# Antibody Fv substitutions at a helical site on holo-[acyl-carrier-protein] synthase

The target is holo-[acyl-carrier-protein] synthase from Gammaproteobacteria, and the site poses a problem of mixed chemistry. Its helices present arginines and acidic residues right beside aromatic rings, so a binder has to cover hydrophobic surface without leaving neighboring charges buried and unpaired. All structures here are computed, and effects on binding are read from those models rather than measured.

Target sequence: MIVSIGTDICSLSRIESAWRRFGDRFVERVLSAGERRAFYELAVANRAAYLCKRFAAKEALGKALGTGIGAGISWQHMEVRRRRGEAPEVVLSGEAKVRADAMGVERIHLSLSDEKDFALAFAVFESR

Starting Fv: VH: EVQLQQSGPELVKPGASVKMSCKASGYTFTRYVMHWNKQSHGKSLEWIGYINPLFGSTGYNHKFKGKATLTVDKSSSTAYMDVRTLTSEDSAVYYCGREGSDFSLYWGQGTTLTVSS VL: DVLMTQTPLSLPVSLGDQASISCRSSQTLLNEFGFNDLEWYLQKPGQSPKLLIYKISDRASGVPDRFSGSGSGTDFTLKISRVEAEDLGVYYCFQGTHLPPTFGGGTKLEIK

Predicted complex (target, then binder):
Amino acid sequence: MIVSIGTDICSLSRIESAWRRFGDRFVERVLSAGERRAFYELAVANRAAYLCKRFAAKEALGKALGTGIGAGISWQHMEVRRRRGEAPEVVLSGEAKVRADAMGVERIHLSLSDEKDFALAFAVFESR
Amino acid sequence: EVQLQQSGPELVKPGASVKMSCKASGYTFTRYVMHWNKQSHGKSLEWIGYINPLFGSTGYNHKFKGKATLTVDKSSSTAYMDVRTLTSEDSAVYYCGREGSDFSLYWGQGTTLTVSS
Amino acid sequence: DVLMTQTPLSLPVSLGDQASISCRSSQTLLNEFGFNDLEWYLQKPGQSPKLLIYKISDRASGVPDRFSGSGSGTDFTLKISRVEAEDLGVYYCFQGTHLPPTFGGGTKLEIK
């Protein structure tokens, strides 16, 4: 049963501006430790798109939680893992996990898409 | 350990320019934005601007636009600030500071600039 | 520019006292990325400022737990539960959320 959904669209130029303004402080705010490892393995030219997709994904997850990010829900409570050719996998921790468990969420589905100027994320929370 | 070593004191005449340096060590220089701050004697700090060493992108406090210019040399892990058209109001201690993810702001020791006729 | 107003300007204490320093911003310090860049610094004579508290309430590495930060919106507080001699100096609040980043005017913590 679908218990919640969330979607977000993120401008690449907005993400690039934040990264240019805040440096890797912005990267470290948005990305988990595991995601940062993958990020630094990318060529620099591909890093902004990675950030943009992860930002959109985590905003979509926050909307699916019903809270948005903030008020106890952190980007660090969320990790998006992806192997080439596979659907993204979402791992929740901290207060985000607590809220998802309270909603009866057993599976999280995430779809990511991007174009030259922006990224889209769509999240579905599923119970039994 | 993170260290920021600033250039020595400067005594200069009004109307001149000065270029001061901030050499970074103990971290990946291009990952973190470098900030510059001014502290006039007995006063609070004023933010001058930032430079992102990876991109060379800068942002300035409107009070210092046209007055201060920030640059970096990636190969030496060194940030520079050029202050032009000096007046006695530019006499201050100038600090470089690196901002990081843990919000430990690592400050240089300061460069004292004295502008005297 | 965001004005950061600190009170008191001077705070005389005896060692072992509790101290409380207030900082008020002219605007909220939350940005669209969720940064709360309210920080507290201590500057001792002849030294660079040293970070004590970031994100309103998080202690920087090596800062004793007698220092605590709190607040929200536009009102923020730094507390020192038991003042020690090493705590004397000038305290500054700082916001980095809005350009230009701005410092408070400072609070001098000194012995009565």
């Amino acid at each position: 049963m679908i218990v919640s959904i969330g979607t977000d669209i993120c401008s690449l130029s907005r993400i690039e501006s934040a990264w240019r303004r805040f440096g890797d402080r912005f990267v470290e705010r948005v990305l988990s430790a595991g995601e940062r490892r993958a990020f630094y393995e990318l060529a620099v030219a591909n890093r902004a798109a990675y950030l943009c997709k992860r930002f959109a994904a985590k905003e979509a997850l926050g909307k699916a939680l019903g809270t948005g990010i903030g008020a106890g829900i952190s980007w660090q409570h969320m990790e998006v893992r992806r192997r080439r050719g596979e659907a993204p996998e979402v791992v929740l921790s901290g207060e985000a996990k607590v809220r998802a468990d309270a909603m009866g969420v057993e599976r999280i589905h995430l779809s990511l898409s991007d174009e030259k100027d922006f990224a889209l994320a769509f999240a579905v929370f599923e119970s039994r | 350990e993170v260290q920021l070593q600033q250039s020595g004191p400067e005594l200069v005449k009004p109307g001149a320019s000065v270029k001061m340096s901030c050499k970074a060590s103990g971290y990946t220089f291009t990952r973190y934005v470098m900030h510059w701050n001014k502290q006039s004697h007995g006063k609070s700090l004023e933010w001058i601007g930032y430079i992102n060493p990876l991109f060379g992108s800068t942002g300035y406090n409107h009070k210092f636009k046209g007055k201060a210019t920030l640059t970096v040399d990636k190969s030496s892990s060194t940030a520079y600030m050029d202050v032009r058209t000096l007046t006695s109001e530019d006499s201050a201690v100038y600090y470089c500071g690196r901002e990081g993810s843990d919000f430990s702001l690592y400050w240089g020791q300061g460069t004292t600039l004295t502008v005297s006729s | 520019d965001v004005l950061m107003t600190q009170t008191p300007l001077s705070l005389p204490v005896s060692l072992g006292d509790q101290a409380s320093i207030s900082c008020r911003s002219s605007q909220t310090l939350l940005n669209e990325f969720g940064f709360n860049d309210l920080e507290w610094y201590l500057q001792k004579p002849g030294q660079s400022p040293k970070l004590l508290i970031y994100k309103i309430s998080d202690r920087a590495s090596g800062v004793p737990d007698r220092f605590s930060g709190s607040g929200s919106g536009t009102d923020f507080t730094l507390k020192i539960s038991r003042v020690e001699a090493e705590d004397l100096g000038v305290y500054y609040c700082f916001q980095g959320t809005h350009l230009p980043p701005t410092f408070g005017g400072g609070t001098k913590l000194e012995i009565k």

Numbering runs sequentially along each chain, without an antibody numbering scheme. Binder residues carry HC (heavy chain) or LC (light chain), and residues without a prefix belong to the target. Each mutant is built on and compared with the parent sequence, meaning the best design up to that point.

## CDR-L1 and the heavy-chain contacts alongside it

Binding-wise, the HC Y50I/LC D37Y mutant is predicted to be impaired. In the parent sequence, HC Y50 lies against R21 and LC D37 forms a salt bridge with R25. The mutant cannot be placed reliably on the target, so its contacts are unknown. Losing both a flat ring beside one arginine and a counter-charge for another is a plausible cause, and neither substitution is kept.

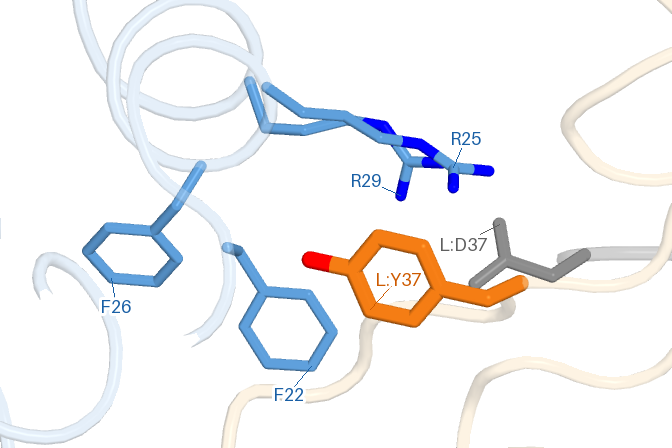
LC D37Y near F22, R25, F26 and R29, with the old side chain in gray, the new one in orange and target residues in blue. Only one of the repeated predictions is pictured each time, with dashes for its possible hydrogen bonds; only those that persist from model to model count as bonds in the text.

After HC Y32R/LC F35Y, the binder is expected to bind about as before. HC Y32 touches D24 and hydrogen bonds to E28, whereas the arginine makes a salt bridge with E28. LC F35 sits among F22, F26 and R29, but the more polar tyrosine retains only R29. Neighboring LC F33 gains R29 and loses A18 and F55, and HC S101 nestles less closely against E28. The new charge pair may offset the lost packing, and the parent sequence stands.

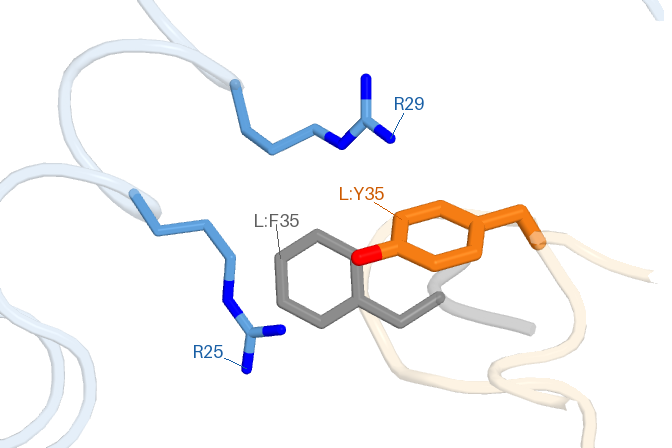
LC F35Y with R25 and R29, the earlier binder overlaid on the new pose.

The LC E32I/P101L form of the binder is predicted to grip the target more tightly. LC E32 gives up its salt bridge with R14, and the isoleucine rests against F22 instead. LC L101 grazes R21, where the proline has no lasting contact. LC F33 trades A18 and F55 for F22 and R29, including a backbone hydrogen bond to R29, while LC F35 leaves F22. Hydrophobic cover may be worth more here than an exposed ion pair, though the substitutions are not tested separately. Both enter the parent sequence.

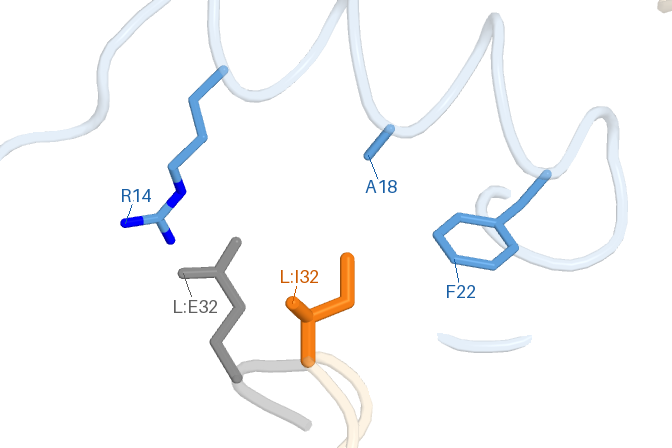
LC E32I with R14, A18 and F22.

With HC Y50F/LC F33L, the binder is expected to hold the target less firmly. HC F50 still meets R21, but nearby HC S57 loses its hydrogen bond to the R20 backbone. LC L33 keeps F26 and R29 while losing F22 and the backbone hydrogen bond to R29, and LC I32 shifts from F22 to R14. A new backbone hydrogen bond from LC G96 to R21 apparently does not compensate. Leucine may be too small for this aromatic patch, or the missing tyrosine hydroxyl may matter. Both are dropped.

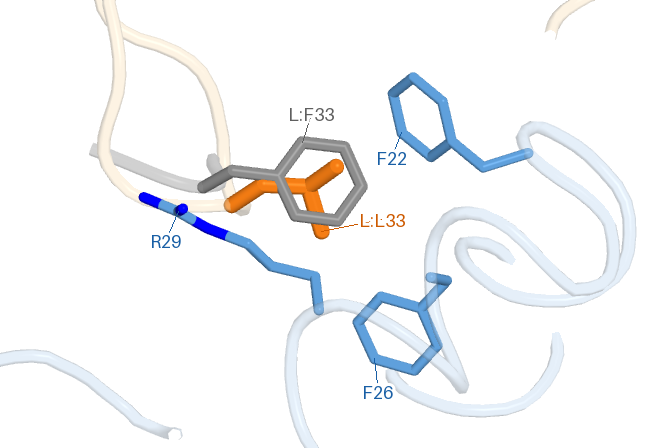
LC F33L with F22, F26 and R29.

LC G34F/H98D is worth a look, because it leaves predicted binding about where it is. LC G34 has no lasting target contact, and the phenylalanine reaches I69 and W75. LC position 98 stays clear of the target as either histidine or aspartate. The contacts do not explain why the added hydrophobic packing brings no gain, and the pair is not adopted.

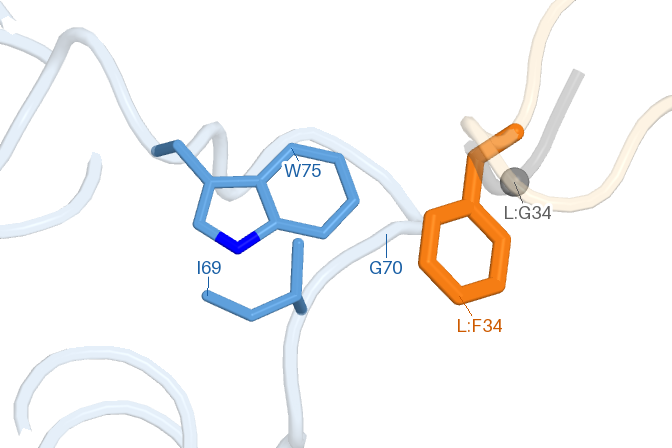
LC G34F with I69, G70 and W75.

Flag on HC R31K/Y50P: a large predicted affinity loss. In the parent sequence, HC R31 lies against D24 and Y40, and binds D24 through both a salt bridge and a backbone-to-backbone hydrogen bond. The mutant yields no trustworthy complex. Lysine preserves the charge, whereas proline removes the ring beside R21 and may distort the strand supporting CDR-H2, but the blame cannot be divided. Neither is kept.

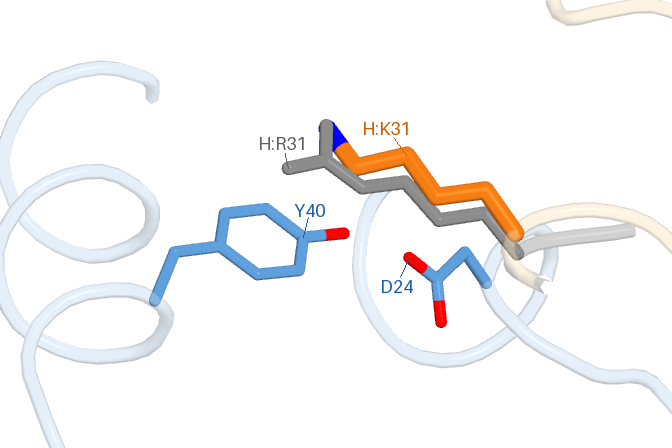
HC R31K with D24 and Y40, the mutant overlaid on the earlier design's pose.

Binding-wise, the LC N31L/G34F mutant is predicted to be improved. LC F34 now contacts W75 and makes a backbone hydrogen bond to R29, both absent with glycine. LC position 31 has no lasting contact before or after. LC F33 regains R14, A18 and F55 at the expense of its packing against R29, and HC F103 eases away from R25. Since LC G34F gives no net gain alongside LC H98D, its partner seems to matter, perhaps by shaping the loop. Both substitutions join the parent sequence.

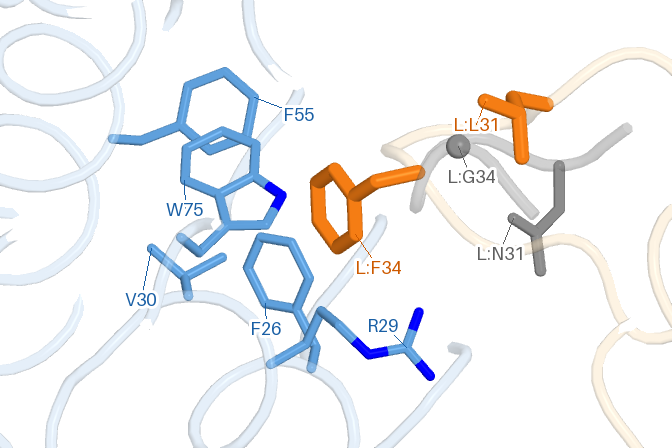
LC N31L/G34F with F26, R29, V30, F55 and W75.

## The heavy-chain loops along W19 to E28

After HC S101P/LC L99F, the binder is expected to bind far more loosely. HC S101 hydrogen bonds to E28, while proline, with neither a hydroxyl nor a backbone NH, can only lean against it. LC position 99 contacts R21 as either leucine or phenylalanine. Depriving the carboxylate of a donor is the more evident explanation, although it is not isolated. The parent sequence is retained.

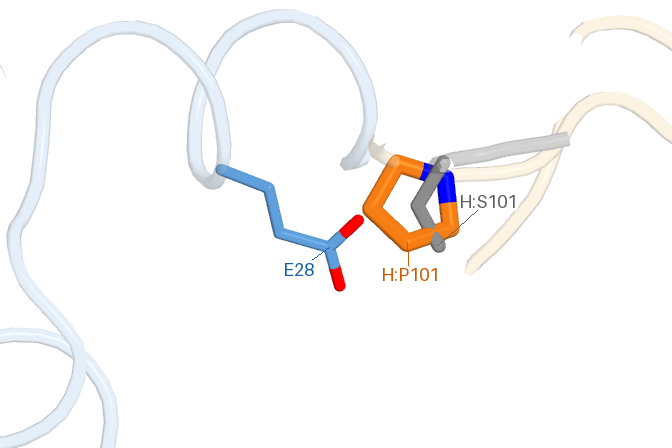
HC S101P with E28.

The HC Y32P/N52L form of the binder is predicted to grip the target much less tightly. In the parent sequence, HC Y32 touches and hydrogen bonds to E28, and HC N52 lies against R20 and hydrogen bonds to the backbone of W19 and R20. Neither new side chain can make such bonds, which may be why no dependable binding mode emerges. Both are discarded.

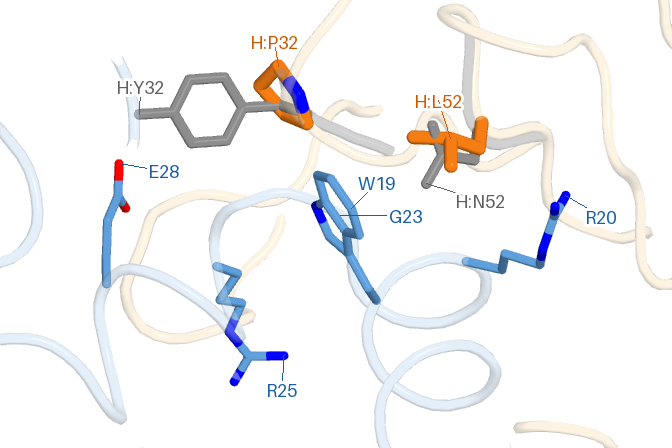
HC Y32P/N52L with W19, R20, G23, R25 and E28, the mutant overlaid on the earlier design's pose.

With HC F55I/F103L, the binder is expected to hold the target far less firmly. HC F55 covers W19 and R20, but isoleucine reaches only R20, and HC N52 no longer lies against that arginine. HC position 103 goes from brushing R25 to no lasting contact. The mutant does gain a salt bridge from HC R31 to D24 and closer contact between LC L101 and R21. The loss of aromatic packing against W19 may outweigh these, and the pair is dropped.

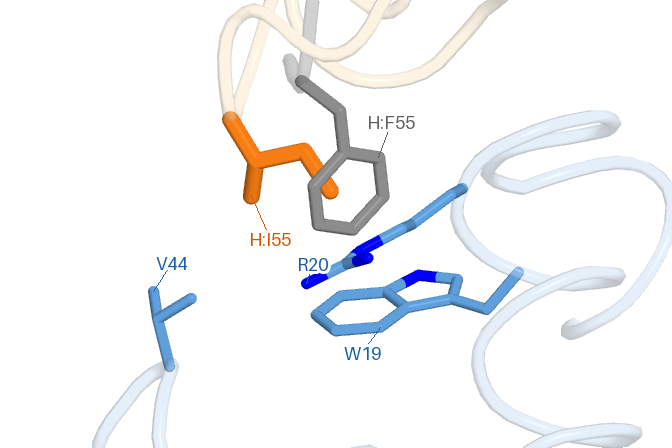
HC F55I with W19, R20 and V44.

HC R31G/S101L is worth a look, because it impairs predicted binding. HC G31 keeps the backbone hydrogen bond to D24 but has no side chain to lay against D24 and Y40. HC L101 touches D24, R25 and E28, yet the serine's hydrogen bond is gone, and HC Y32 also loses its hold on E28. Nonpolar bulk seems a poor exchange for donors around this carboxylate. Neither substitution is carried forward.

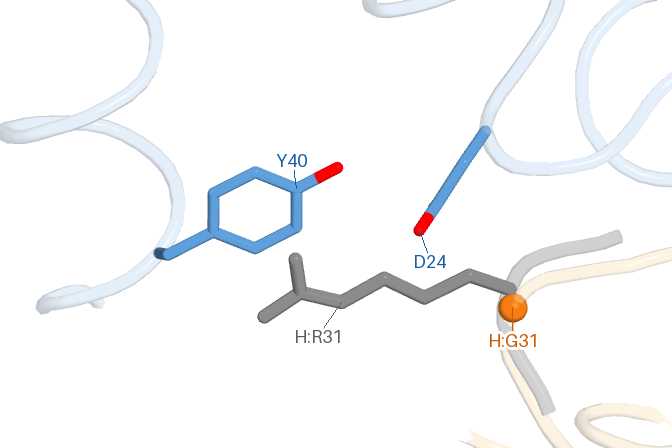
HC R31G with D24 and Y40.

Flag on HC Y50D/F103L: a predicted affinity loss. Although aspartate could in principle pair with R21, HC D50 only skims the arginine that the tyrosine lies against. HC L103 again loses the faint contact with R25. The hydrogen bond from HC S57 to the R20 backbone disappears, as it does in the HC Y50F mutant, suggesting that the whole tyrosine helps seat CDR-H2. The parent sequence stays.

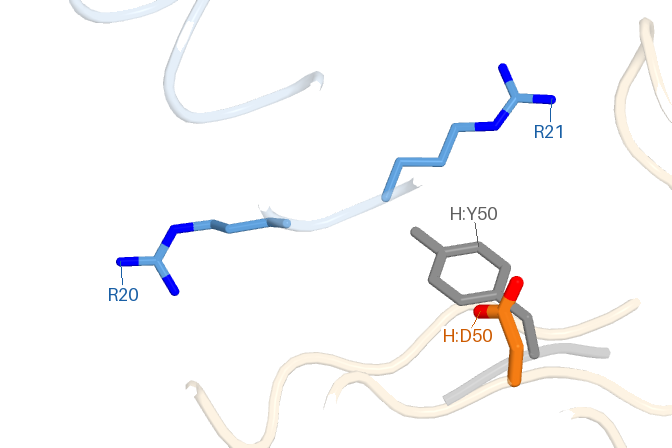
HC Y50D with R20 and R21.

Binding-wise, the HC R31Y/S101P mutant is predicted to be severely impaired. It replaces the arginine that spans D24 and Y40 and once more removes the serine that bonds to E28. The modelled complex is too uncertain to read new contacts from. The result fits a need for a donor at HC position 101, without settling the tyrosine's role, and neither substitution is kept.

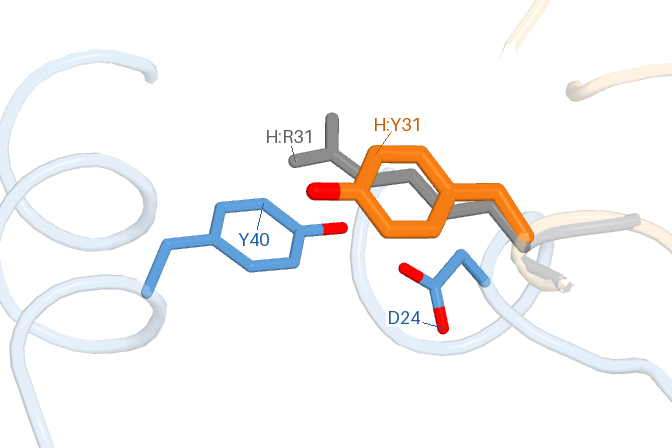
HC R31Y with D24 and Y40, the mutant overlaid on the earlier design's pose.

After HC D102E/F103D/L105R, the binder is predicted to bind more tightly. HC position 102 has no lasting target contact in either form, and HC D103 loses the phenylalanine's light touch on R25. HC R105, replacing a leucine that stays off the target, brings a positive charge close to R25, which would ordinarily be unfavorable. The only packing gained is between HC Y32 and D24. These contacts do not account well for the result, which may reflect the shape or charge balance of CDR-H3. All three enter the parent sequence.

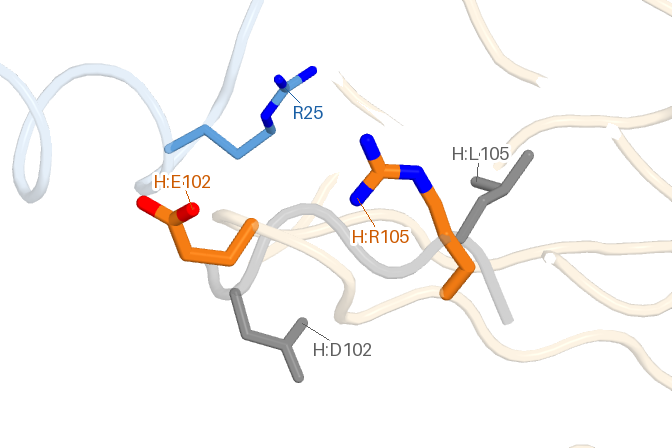
HC D102E/L105R with R25.

The HC R31A/L54I/G100N form of the binder is predicted to grip the target much less tightly. HC A31 keeps the backbone hydrogen bond to D24 but loses the arginine's packing against D24 and Y40. HC I54 still contacts W19, and HC N100 preserves the glycine's backbone hydrogen bond to R25. The shortened side chain at HC position 31 is the visible loss, though strain from replacing glycine could contribute. None is adopted.

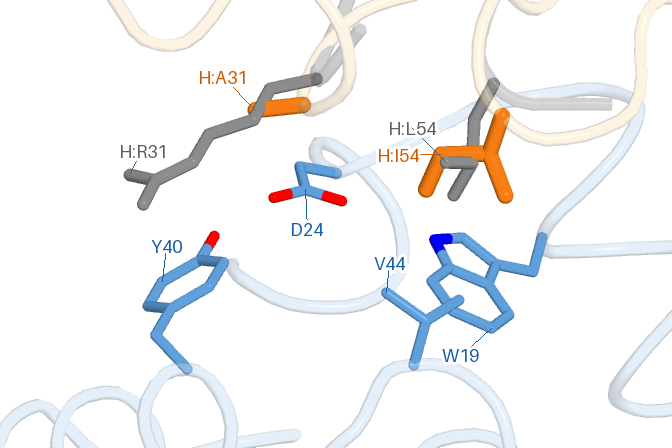
HC R31A/L54I with W19, D24, Y40 and V44.

## The assembled interface

The best design combines HC D102E/F103D/L105R with LC N31L/E32I/G34F/P101L. It is predicted to bind far better than the starting Fv, and its interface is modelled with confidence.

Final Fv: VH: EVQLQQSGPELVKPGASVKMSCKASGYTFTRYVMHWNKQSHGKSLEWIGYINPLFGSTGYNHKFKGKATLTVDKSSSTAYMDVRTLTSEDSAVYYCGREGSEDSRYWGQGTTLTVSS VL: DVLMTQTPLSLPVSLGDQASISCRSSQTLLLIFFFNDLEWYLQKPGQSPKLLIYKISDRASGVPDRFSGSGSGTDFTLKISRVEAEDLGVYYCFQGTHLPLTFGGGTKLEIK

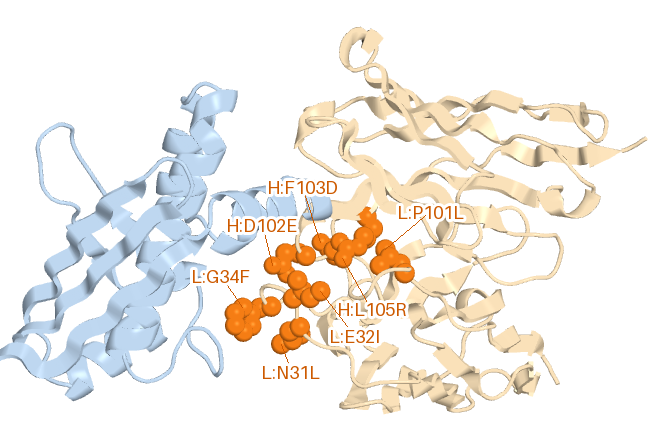
The whole final complex, with the target in pale blue, the binder in pale orange and side chains that differ from the start as orange spheres.

The predictions favor a hydrophobic, largely aromatic CDR-L1: LC I32, F33 and F35 over the patch around F22 and F26, with LC F34 extending to I69 and W75. On the heavy chain they favor rings at HC Y50 against R21 and HC F55 against W19, and the long side chain of HC R31 across D24 and Y40. The polar groups in the site are best served by polar partners: HC N52 and S57 for the backbone around R20, HC Y32 and S101 as donors to E28, and the carboxylates of HC E99 and LC D37 for R25.

Because every mutant combines substitutions, these position-level preferences are inferences. The models argue against shrinking the contacting rings at HC Y50, HC F55 and LC F33, shortening HC R31, replacing hydrogen-bond donors with nonpolar side chains, and putting proline at the heavy-chain contact positions. They tolerate losing the salt bridge to R14, and suggest that loop positions with little direct contact are also worth varying.